Substitutions in a minibinder against an ImmA/IrrE family metallo-endopeptidase

The target was an ImmA/IrrE family metallo-endopeptidase.

Target sequence: MKTRKWPVLPRRVQCVGGPVVVKRRKGLLTEDGREAWGLWDAEHRTIWIAPRLRREMQWRVFFHEAMHVCLSDSGLENVLPVDGVEALCDAVASARIVERLG

Starting binder sequence: MSLVKILIDLLTGKISKEEKKKDLYEYIIKEIKEGGKKLTDVLEEIFKQIVKVLQEELGIKDPEKLQKAVEAFKKAMKEMNEYEKILNQ

Computed backbone of the complex, before any changes:
């Protein structure tokens, strides 16, 4: 059985609401001012990822933000509570990691 | 724990964000590992059930708008899955 490894993240993904660019940026913060490893910037359609993350963590962050893109493009994010959205995005990201390793 | 209860907890303020994440994550993992399901199929079922919980338990109006949003989410998920192709190379 091949040992699975984590390839380089895509620089760009096609989505229903248009292309999304994946970039790195220092100093990402949540709304409450805590350090964040990722951010979905809907205005510029960019997934920002903190630099210097291990490759698996880069993918986990990407999966989390990709779920935000799907919820945003569909309009579901507007009708769901914020804590529920974040919990969902985190749970899905963790599950995608496990599905890959499994 | 049933998916309906997990989703009611997810969509209300009765438990912490971390408890919401843990309960949902454990449900998803059980469906994948014990149920042999793909994550994308589990997510489609979850979002169908979210619509039902919003309508039946939380009284959210405009059920046709919610159903259309779930269908749009399913399309967005299928297109975003391009990254899964990268992982499987």
């Amino acid at each position: 059985m091949k040992t699975r490894k984590w390839p380089v993240l895509p620089r760009r993904v096609q989505c229903v609401g248009g292309p999304v660019v994946v970039k790195r940026r220092k100093g990402l913060l949540t709304e409450d001012g805590r350090e964040a490893w990722g951010l979905w910037d809907a205005e510029h359609r960019t997934i920002w990822i903190a630099p210097r993350l291990r490759r698996e963590m880069q993918w986990r962050v990407f999966f989390h933000e990709a779920m935000h893109v799907c919820l945003s493009d569909s309009g579901l994010e507007n009708v769901l509570p914020v804590d529920g959205v974040e919990a969902l995005c985190d749970a899905v990201a963790s599950a995608r990691i496990v599905e890959r390793l499994g | 724990m049933s998916l309906v209860k997990i989703l009611i907890d997810l969509l209300t303020g009765k438990i912490s964000k971390e408890e919401k994440k843990k309960d949902l994550y454990e449900y998803i993992i059980k469906e994948i590992k014990e149920g042999g399901k793909k994550l994308t199929d589990v997510l489609e079922e979850i979002f169908k059930q979210i619509v039902k919980v919003l309508q039946e338990e939380l009284g959210i109006k405009d059920p046709e708008k919610l159903q259309k949003a779930v269908e749009a989410f399913k399309k967005a998920m299928k297109e975003m899955n391009e990254y899964e192709k990268i992982l499987n190379q």

All structures, and all verdicts on whether binding rose, fell or held, were computed rather than measured.

Trial 1. The K17→R, Y83→V variant was built from the starting design and was predicted to be the stronger binder. Lysine had only touched the target's D83, whereas arginine formed a salt bridge with it and also reached E86, plausibly a better match for this acidic patch. Valine stayed against the target's W59 and F62 but gave up the tyrosine's contact with F63 and hydrogen bond to R96. Either substitution could have carried the gain, and both entered the running best.

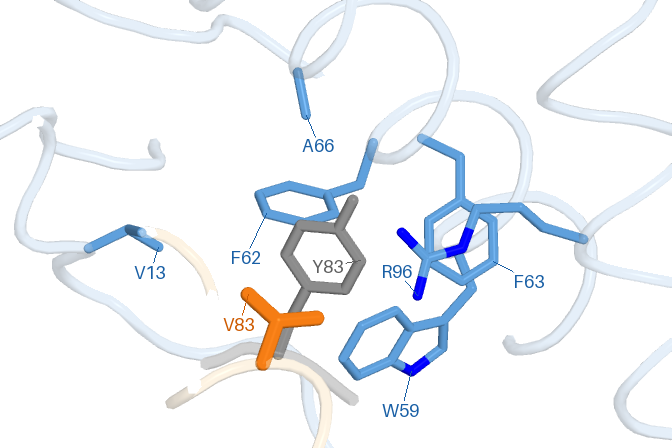
Y83→V near the target's W59, F62, F63 and R96, with the old side chain gray, the new one orange and target residues blue. Throughout, dashed lines are the polar contacts of just the one model drawn; the text follows the consensus of the predictions, so the two can differ.

Trial 2. Binding was examined for G13→E with I86→L, and the computed result was approximate parity with the running best. Binder position 13, in a loop, had no lasting contact with the target as either residue. Leucine at 86 kept the target's P10 and W59 and lost P7, so the exchange of similar hydrophobic side chains appeared tolerable. Neither substitution was carried forward.

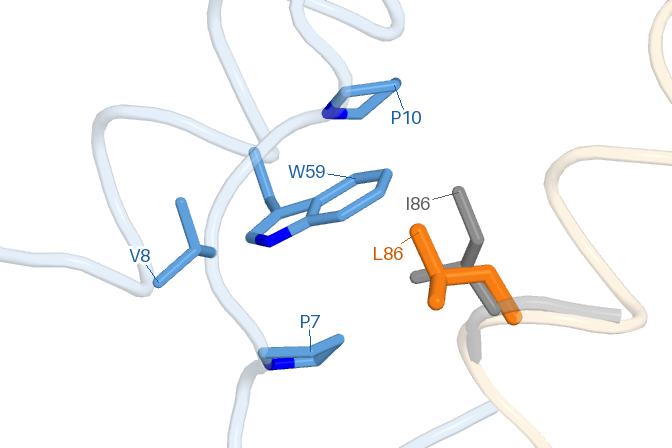
I86→L beside the target's P7, V8, P10 and W59.

Trial 3. The binder carrying F47→V and I50→Y was predicted to underperform the running best. Phenylalanine had lain against the target's M67, L71, L76 and L88, while valine merely grazed L76. Tyrosine at 50 made fuller contact with the target's L80, but this probably could not repay the loss of a large ring from a hydrophobic surface. The pair was dropped.

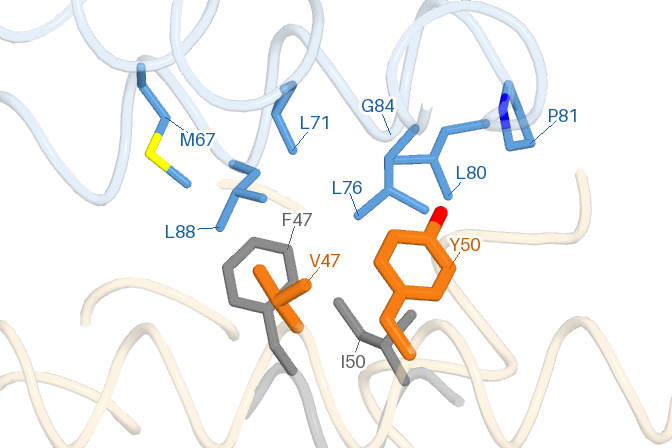
F47→V and I50→Y among the target's M67, L71, L76, L80 and L88.

Trial 4. The I28→G, L87→F variant was compared with the running best, and its modelled binding was judged far worse. Glycine lost the contact with the target's A95, and it generally destabilizes helices as well. Phenylalanine at 87 kept most of the leucine's neighbours and the backbone hydrogen bond to the target's R100, trading P7 for R96 and I97. A weakened second helix in the binder was one possible cause, though the ring could not be cleared of blame. Neither was kept.

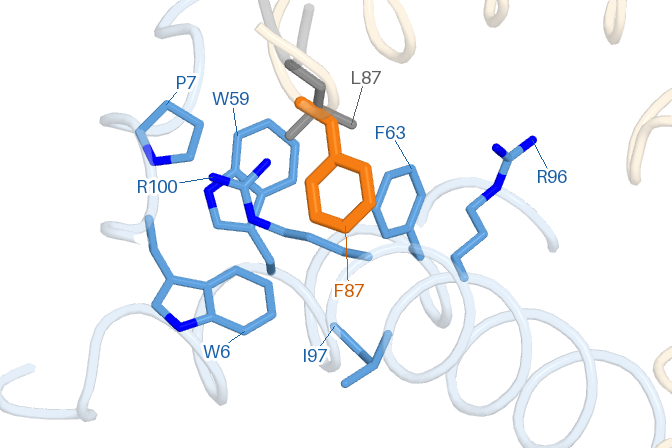
L87→F with the target's W6, P7, W59, F63, R96, I97 and R100.

Trial 5. K21→Y with A69→L left the binder's predicted hold on the target tighter than that of the running best. Tyrosine retained the lysine's contacts with the target's A87, D90 and A91 and added a hydrogen bond to S94. Alanine at 69 had touched only the target's L76, whereas leucine also covered G75 and V79. Both substitutions plausibly buried more surface, although their shares could not be separated. This variant became the running best.

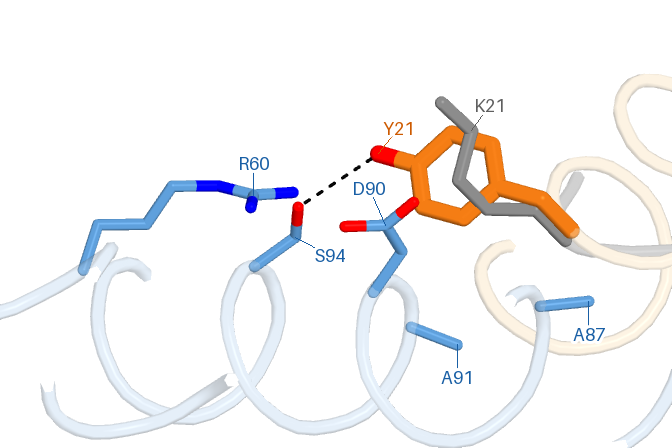
K21→Y near the target's R60, A87, D90, A91 and S94.

Trial 6. With L24→H and L39→M, the binder's engagement with the target was expected to be severely impaired. Leucine at 24 had rested on the target's L88 and A91, and the more polar histidine held no stable contact, suggesting a poor match to that nonpolar patch. Methionine at 39 kept the target's A95 and the backbone hydrogen bond to E99, but exchanged R96 for V92. The running best stood.

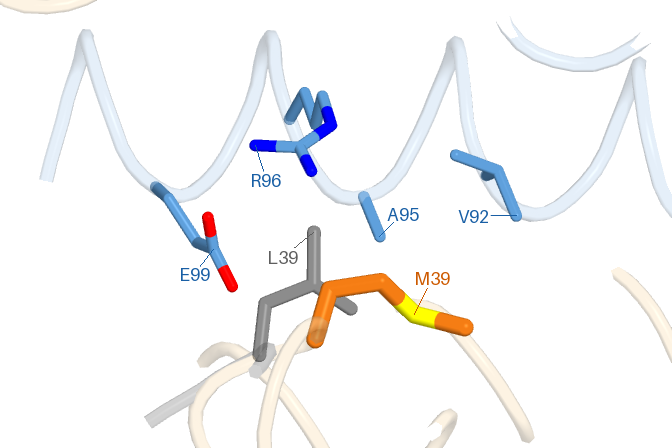
L39→M beside the target's V92, A95, R96 and E99.

Trial 7. The K20→I, F73→Y variant was modelled as a weaker binder than the running best. Position 20 shifted its contact from the target's D83 to A87. The larger change was at 73, where phenylalanine had nestled among the target's M67, C70, L71 and L76 and tyrosine engaged none of them consistently. The added hydroxyl may have been difficult to accommodate in such hydrophobic surroundings. Both were discarded.

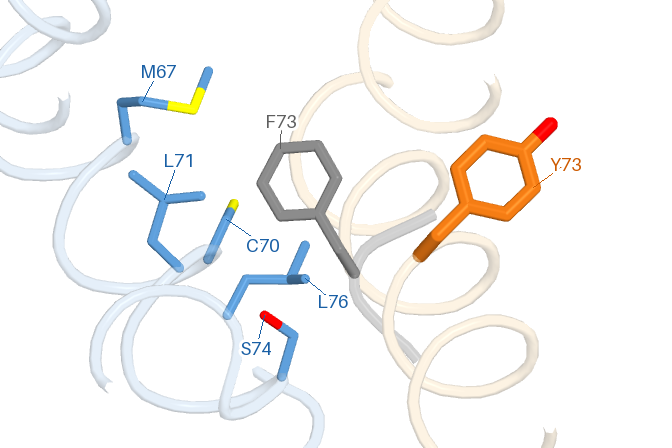
F73→Y with the target's M67, C70, L71, S74 and L76.

Trial 8. For R17→N with F73→S, the prediction was a loss relative to the running best. Asparagine still touched the target's D83, but without the salt bridge or the contact with E86. Serine only brushed the target's S74 and L76, vacating the site the phenylalanine had filled. Either loss might have sufficed, and neither substitution was retained.

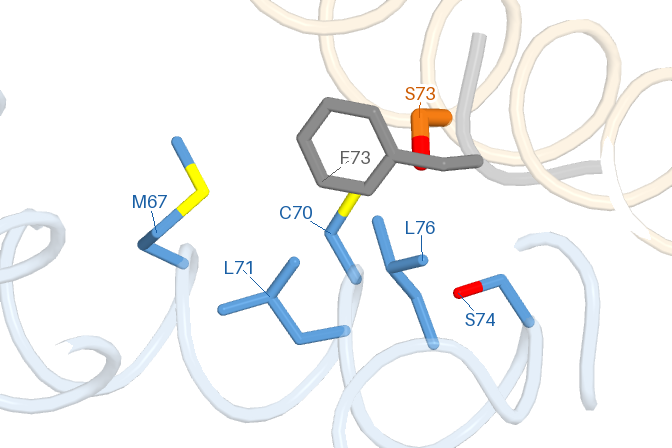
F73→S with the target's M67, C70, L71, S74 and L76.

Trial 9. Carrying L24→I and L39→F, the binder fell short of the running best in computed binding. Isoleucine made only glancing contact with the target's A87, L88 and A91, suggesting that shape mattered at 24 as well as hydrophobicity. Phenylalanine at 39 left the target's A95 for V92 and E99, while keeping R96 and the backbone hydrogen bond. The pair was set aside.

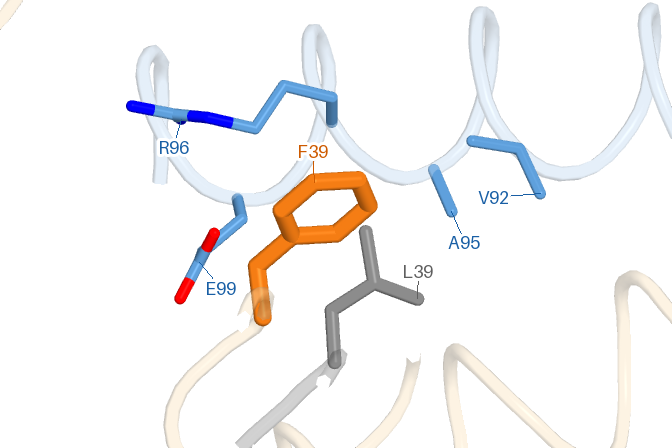
L39→F beside the target's V92, A95, R96 and E99.

Trial 10. The L24→F, K75→R variant was judged worse than the running best in predicted binding. The ring at 24 kept the target's L88 but lay against A87 instead of A91. Arginine at 75, like lysine, scarcely met the target's V16. The altered fit at 24 was therefore the likelier cause, and the running best was unchanged.

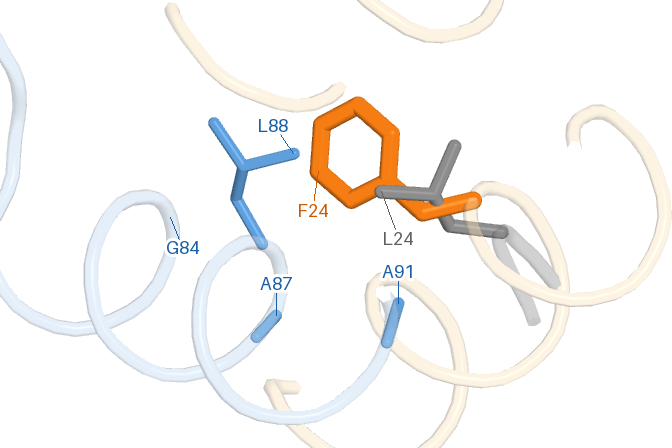
L24→F near the target's G84, A87, L88 and A91.

Trial 11. L11→I with M77→R loosened the modelled hold on the target. Position 11 moved from the target's P81 to L80. Methionine at 77 had lain on the target's M67 and C70, where arginine found no lasting contact, probably because a charged group suited that nonpolar surface poorly. The binder's F47 also lost the target's L88, and its L69 lost G75 and L76. Neither substitution was adopted.

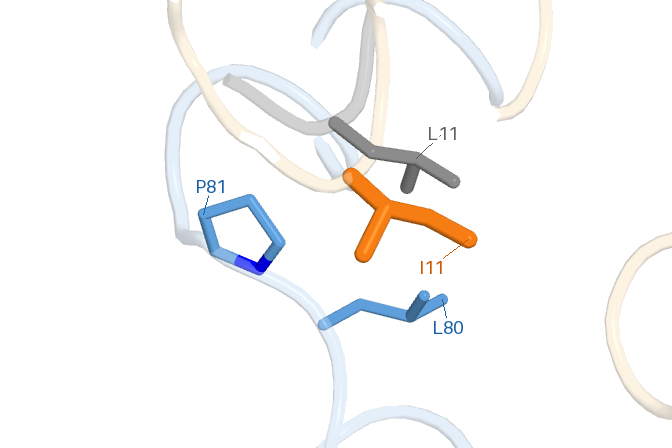
L11→I beside the target's L80 and P81.

Trial 12. On taking L10→I and A76→L, the binder was expected to engage the target far less well. Position 10 still met the target's G84. Alanine at 76 had fitted against the target's V16 and C70, whereas leucine kept only C70, and the binder's F47 lost the target's L76 and L88. The bulkier residue at 76 may have wedged apart closely apposed surfaces. The pair was rejected.

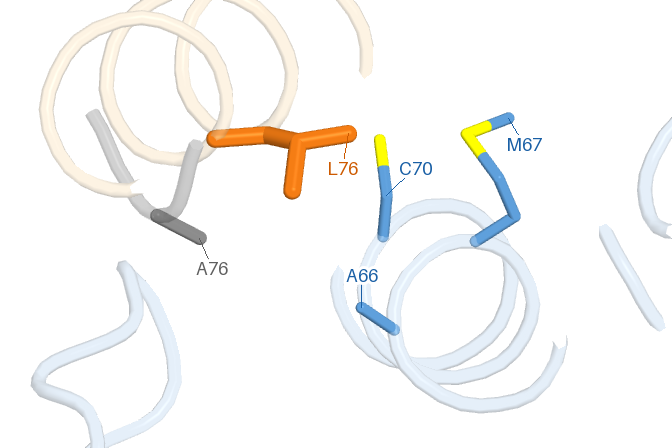
A76→L near the target's A66, M67 and C70, with the old binder laid onto the new pose.

Trial 13. The L43→Y, L54→K variant, built from the running best, was computed to be the weaker binder. Tyrosine kept the contact with the target's V92 and hydrogen-bonded to its backbone. Lysine bonded to the backbone of the target's V79, which leucine had only skimmed. Meanwhile the binder's L39 lost its backbone hydrogen bond to the target's E99. The new bonds may not have repaid the cost of shielding polar groups from water, and both substitutions were dropped.

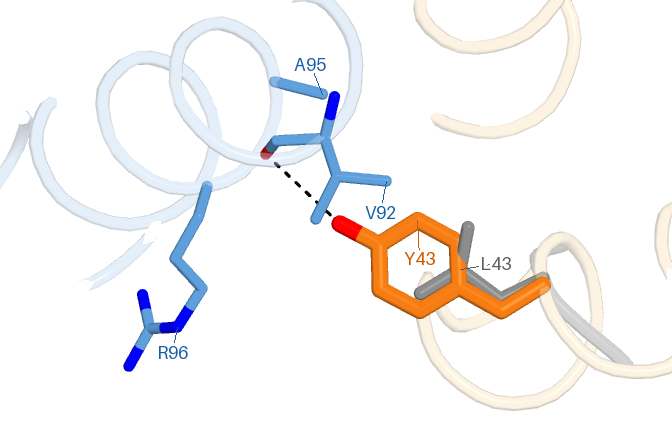
L43→Y with the target's V92, A95 and R96.

Trial 14. Binding was assessed for Y25→H with E84→R, and a loss was predicted. Histidine kept the target's A91 and S94, hydrogen-bonding to the latter, but did not reach V98. Reversing the charge at binder position 84 broke the salt bridge with the target's R96 and put two positive groups close together. A new salt bridge to the target's E99 did not rescue the variant, which was not kept.

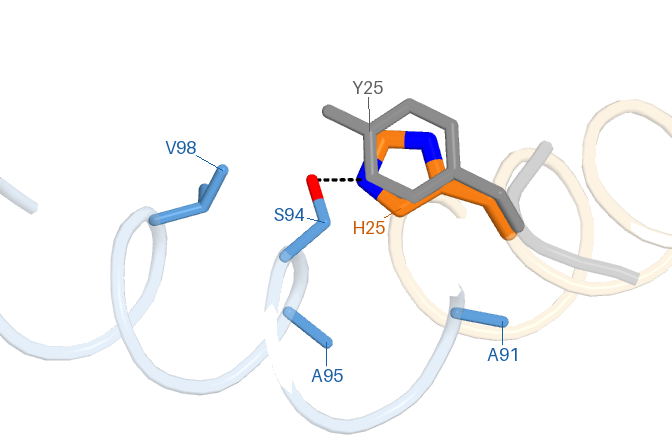
Y25→H beside the target's A91, S94, A95 and V98.

Trial 15. The binder bearing F47→I and L87→D underperformed the running best in the predictions. Isoleucine kept the target's L76 but lost L88, again suggesting that a smaller residue could not span this surface. Aspartate gave up the leucine's contacts with the target's W6, P7, W59, F63 and R100, including the backbone hydrogen bond, as might be expected of a charge at a largely aromatic site. Neither was carried forward.

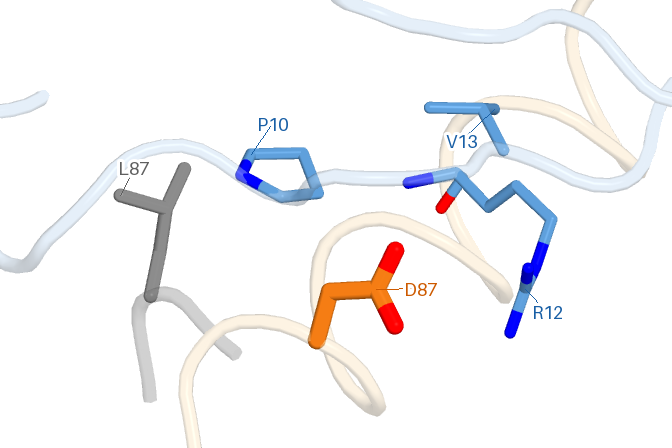
L87→D with the target's P10, R12 and V13, the old binder being laid onto the new pose.

Trial 16. Against the running best, the computed binding of the L24→S, V83→L variant was judged far worse. Serine, small and polar, lost the target's L88 and A91. Leucine at 83 kept the target's V13 and F62 but lost W59. The binder also shifted on the target, with its first helix rearranging its contacts, so the damage could not be assigned to one site. The running best stood.

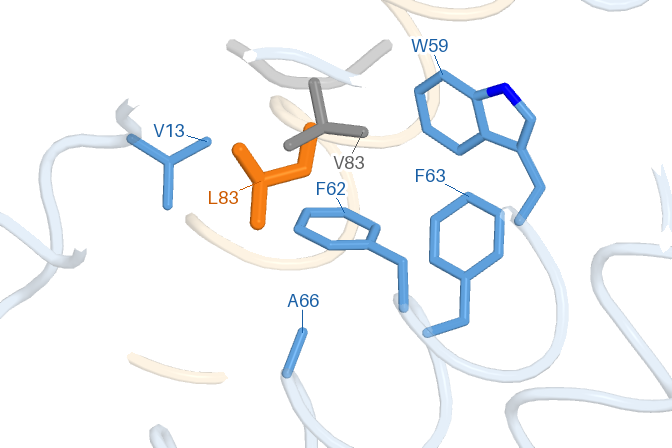
V83→L among the target's V13, W59, F62, F63 and A66.

Trial 17. L24→Y with M77→I left the predicted hold on the target much looser. Tyrosine touched the target's L88 but not A91, and isoleucine barely reached M67 and C70. As with arginine earlier, replacing the methionine eroded that contact, suggesting that both reach and nonpolar character mattered at 77. Both substitutions were discarded.

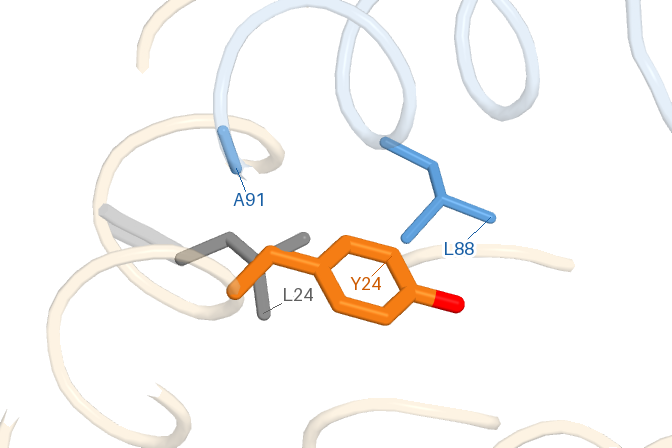
L24→Y beside the target's L88 and A91.

Trial 18. With L10→V and L24→F, engagement with the target was expected to be impaired. The shorter valine only grazed the target's P81 and G84, and phenylalanine again traded A91 for A87. This second loss with the same ring strengthened the suspicion that it fitted poorly, though it was never tested alone. The pair was not adopted.

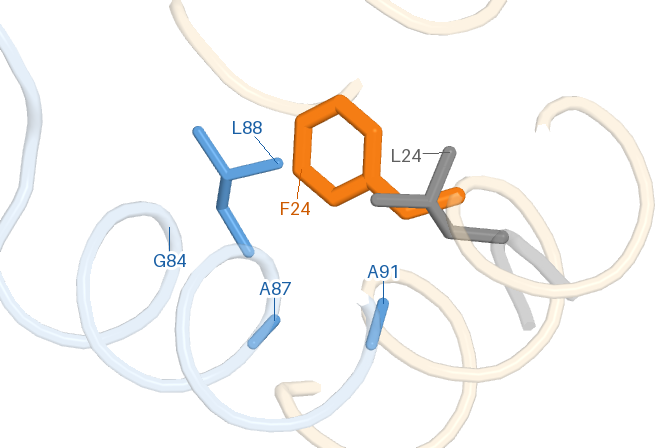
L24→F with the target's G84, A87, L88 and A91.

Trial 19. The L10→H, Y25→W variant was predicted to be a far weaker binder than the running best. Histidine hydrogen-bonded to the backbone of the target's G84 and also met A87. Tryptophan kept the target's S94 and V98 while exchanging A91 for A95, and the binder's K20 lost the target's D83. These modest changes did not explain so large a loss. Neither substitution was kept.

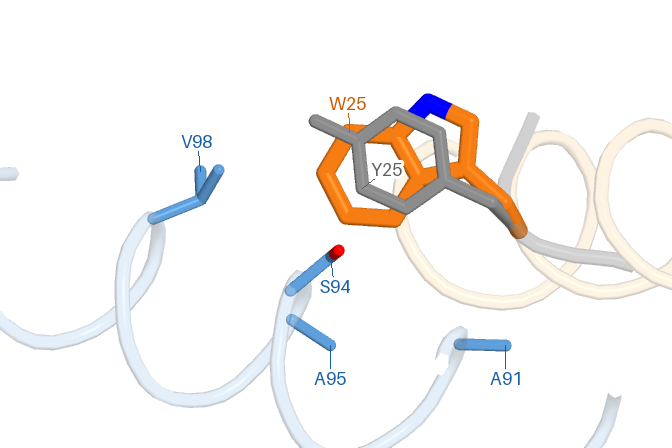
Y25→W beside the target's A91, S94, A95 and V98.

The best design overall came from trial 5 and combined K17→R, K21→Y, A69→L and Y83→V. It was predicted to bind far better than the starting design, with a confidently modelled interface.

Final binder sequence: MSLVKILIDLLTGKISREEKYKDLYEYIIKEIKEGGKKLTDVLEEIFKQIVKVLQEELGIKDPEKLQKLVEAFKKAMKEMNEVEKILNQ

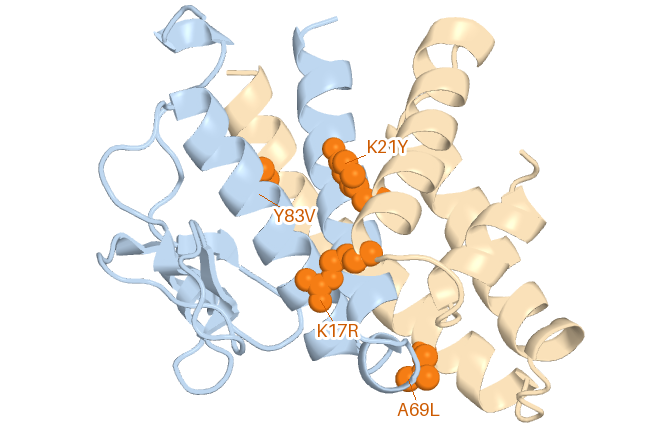
The final complex, with the target pale blue, the binder pale orange and the side chains that differ from the start shown as orange spheres.

Because substitutions always came in pairs, preferences at single positions remained inferences. The predictions favored a broad hydrophobic interface carried mainly by the binder's second and fourth helices. On the fourth, they favored leucine at 69 over the target's L76 and V79, phenylalanine at 73 and methionine at 77 against M67 and C70, and a small alanine at 76 beside V16. Further along, compact valine at 83 and leucine at 87 covered the surface around the target's W59. The binder's M80, never varied, lay between these groups, and position 86 appeared to accept either isoleucine or leucine.

On the second helix, the predictions favored leucine at 24 against the target's L88 and A91, since every variant replacing it fared worse, and tyrosines at 21 and 25 beside A91 and S94. They also favored keeping the binder's L10, L39, L43 and large aromatic F47. The preferred charges complemented those of the target, with arginine at 17 facing D83 and glutamate at 84 facing R96.

The predictions disfavored polar or charged residues at binder positions 24, 73, 77 and 87, smaller residues at 47, added bulk at 76, glycine at 28 and a positive charge at 84. New hydrogen bonds did not reliably improve modelled binding, and preserving the close fit of nonpolar side chains appeared to matter more.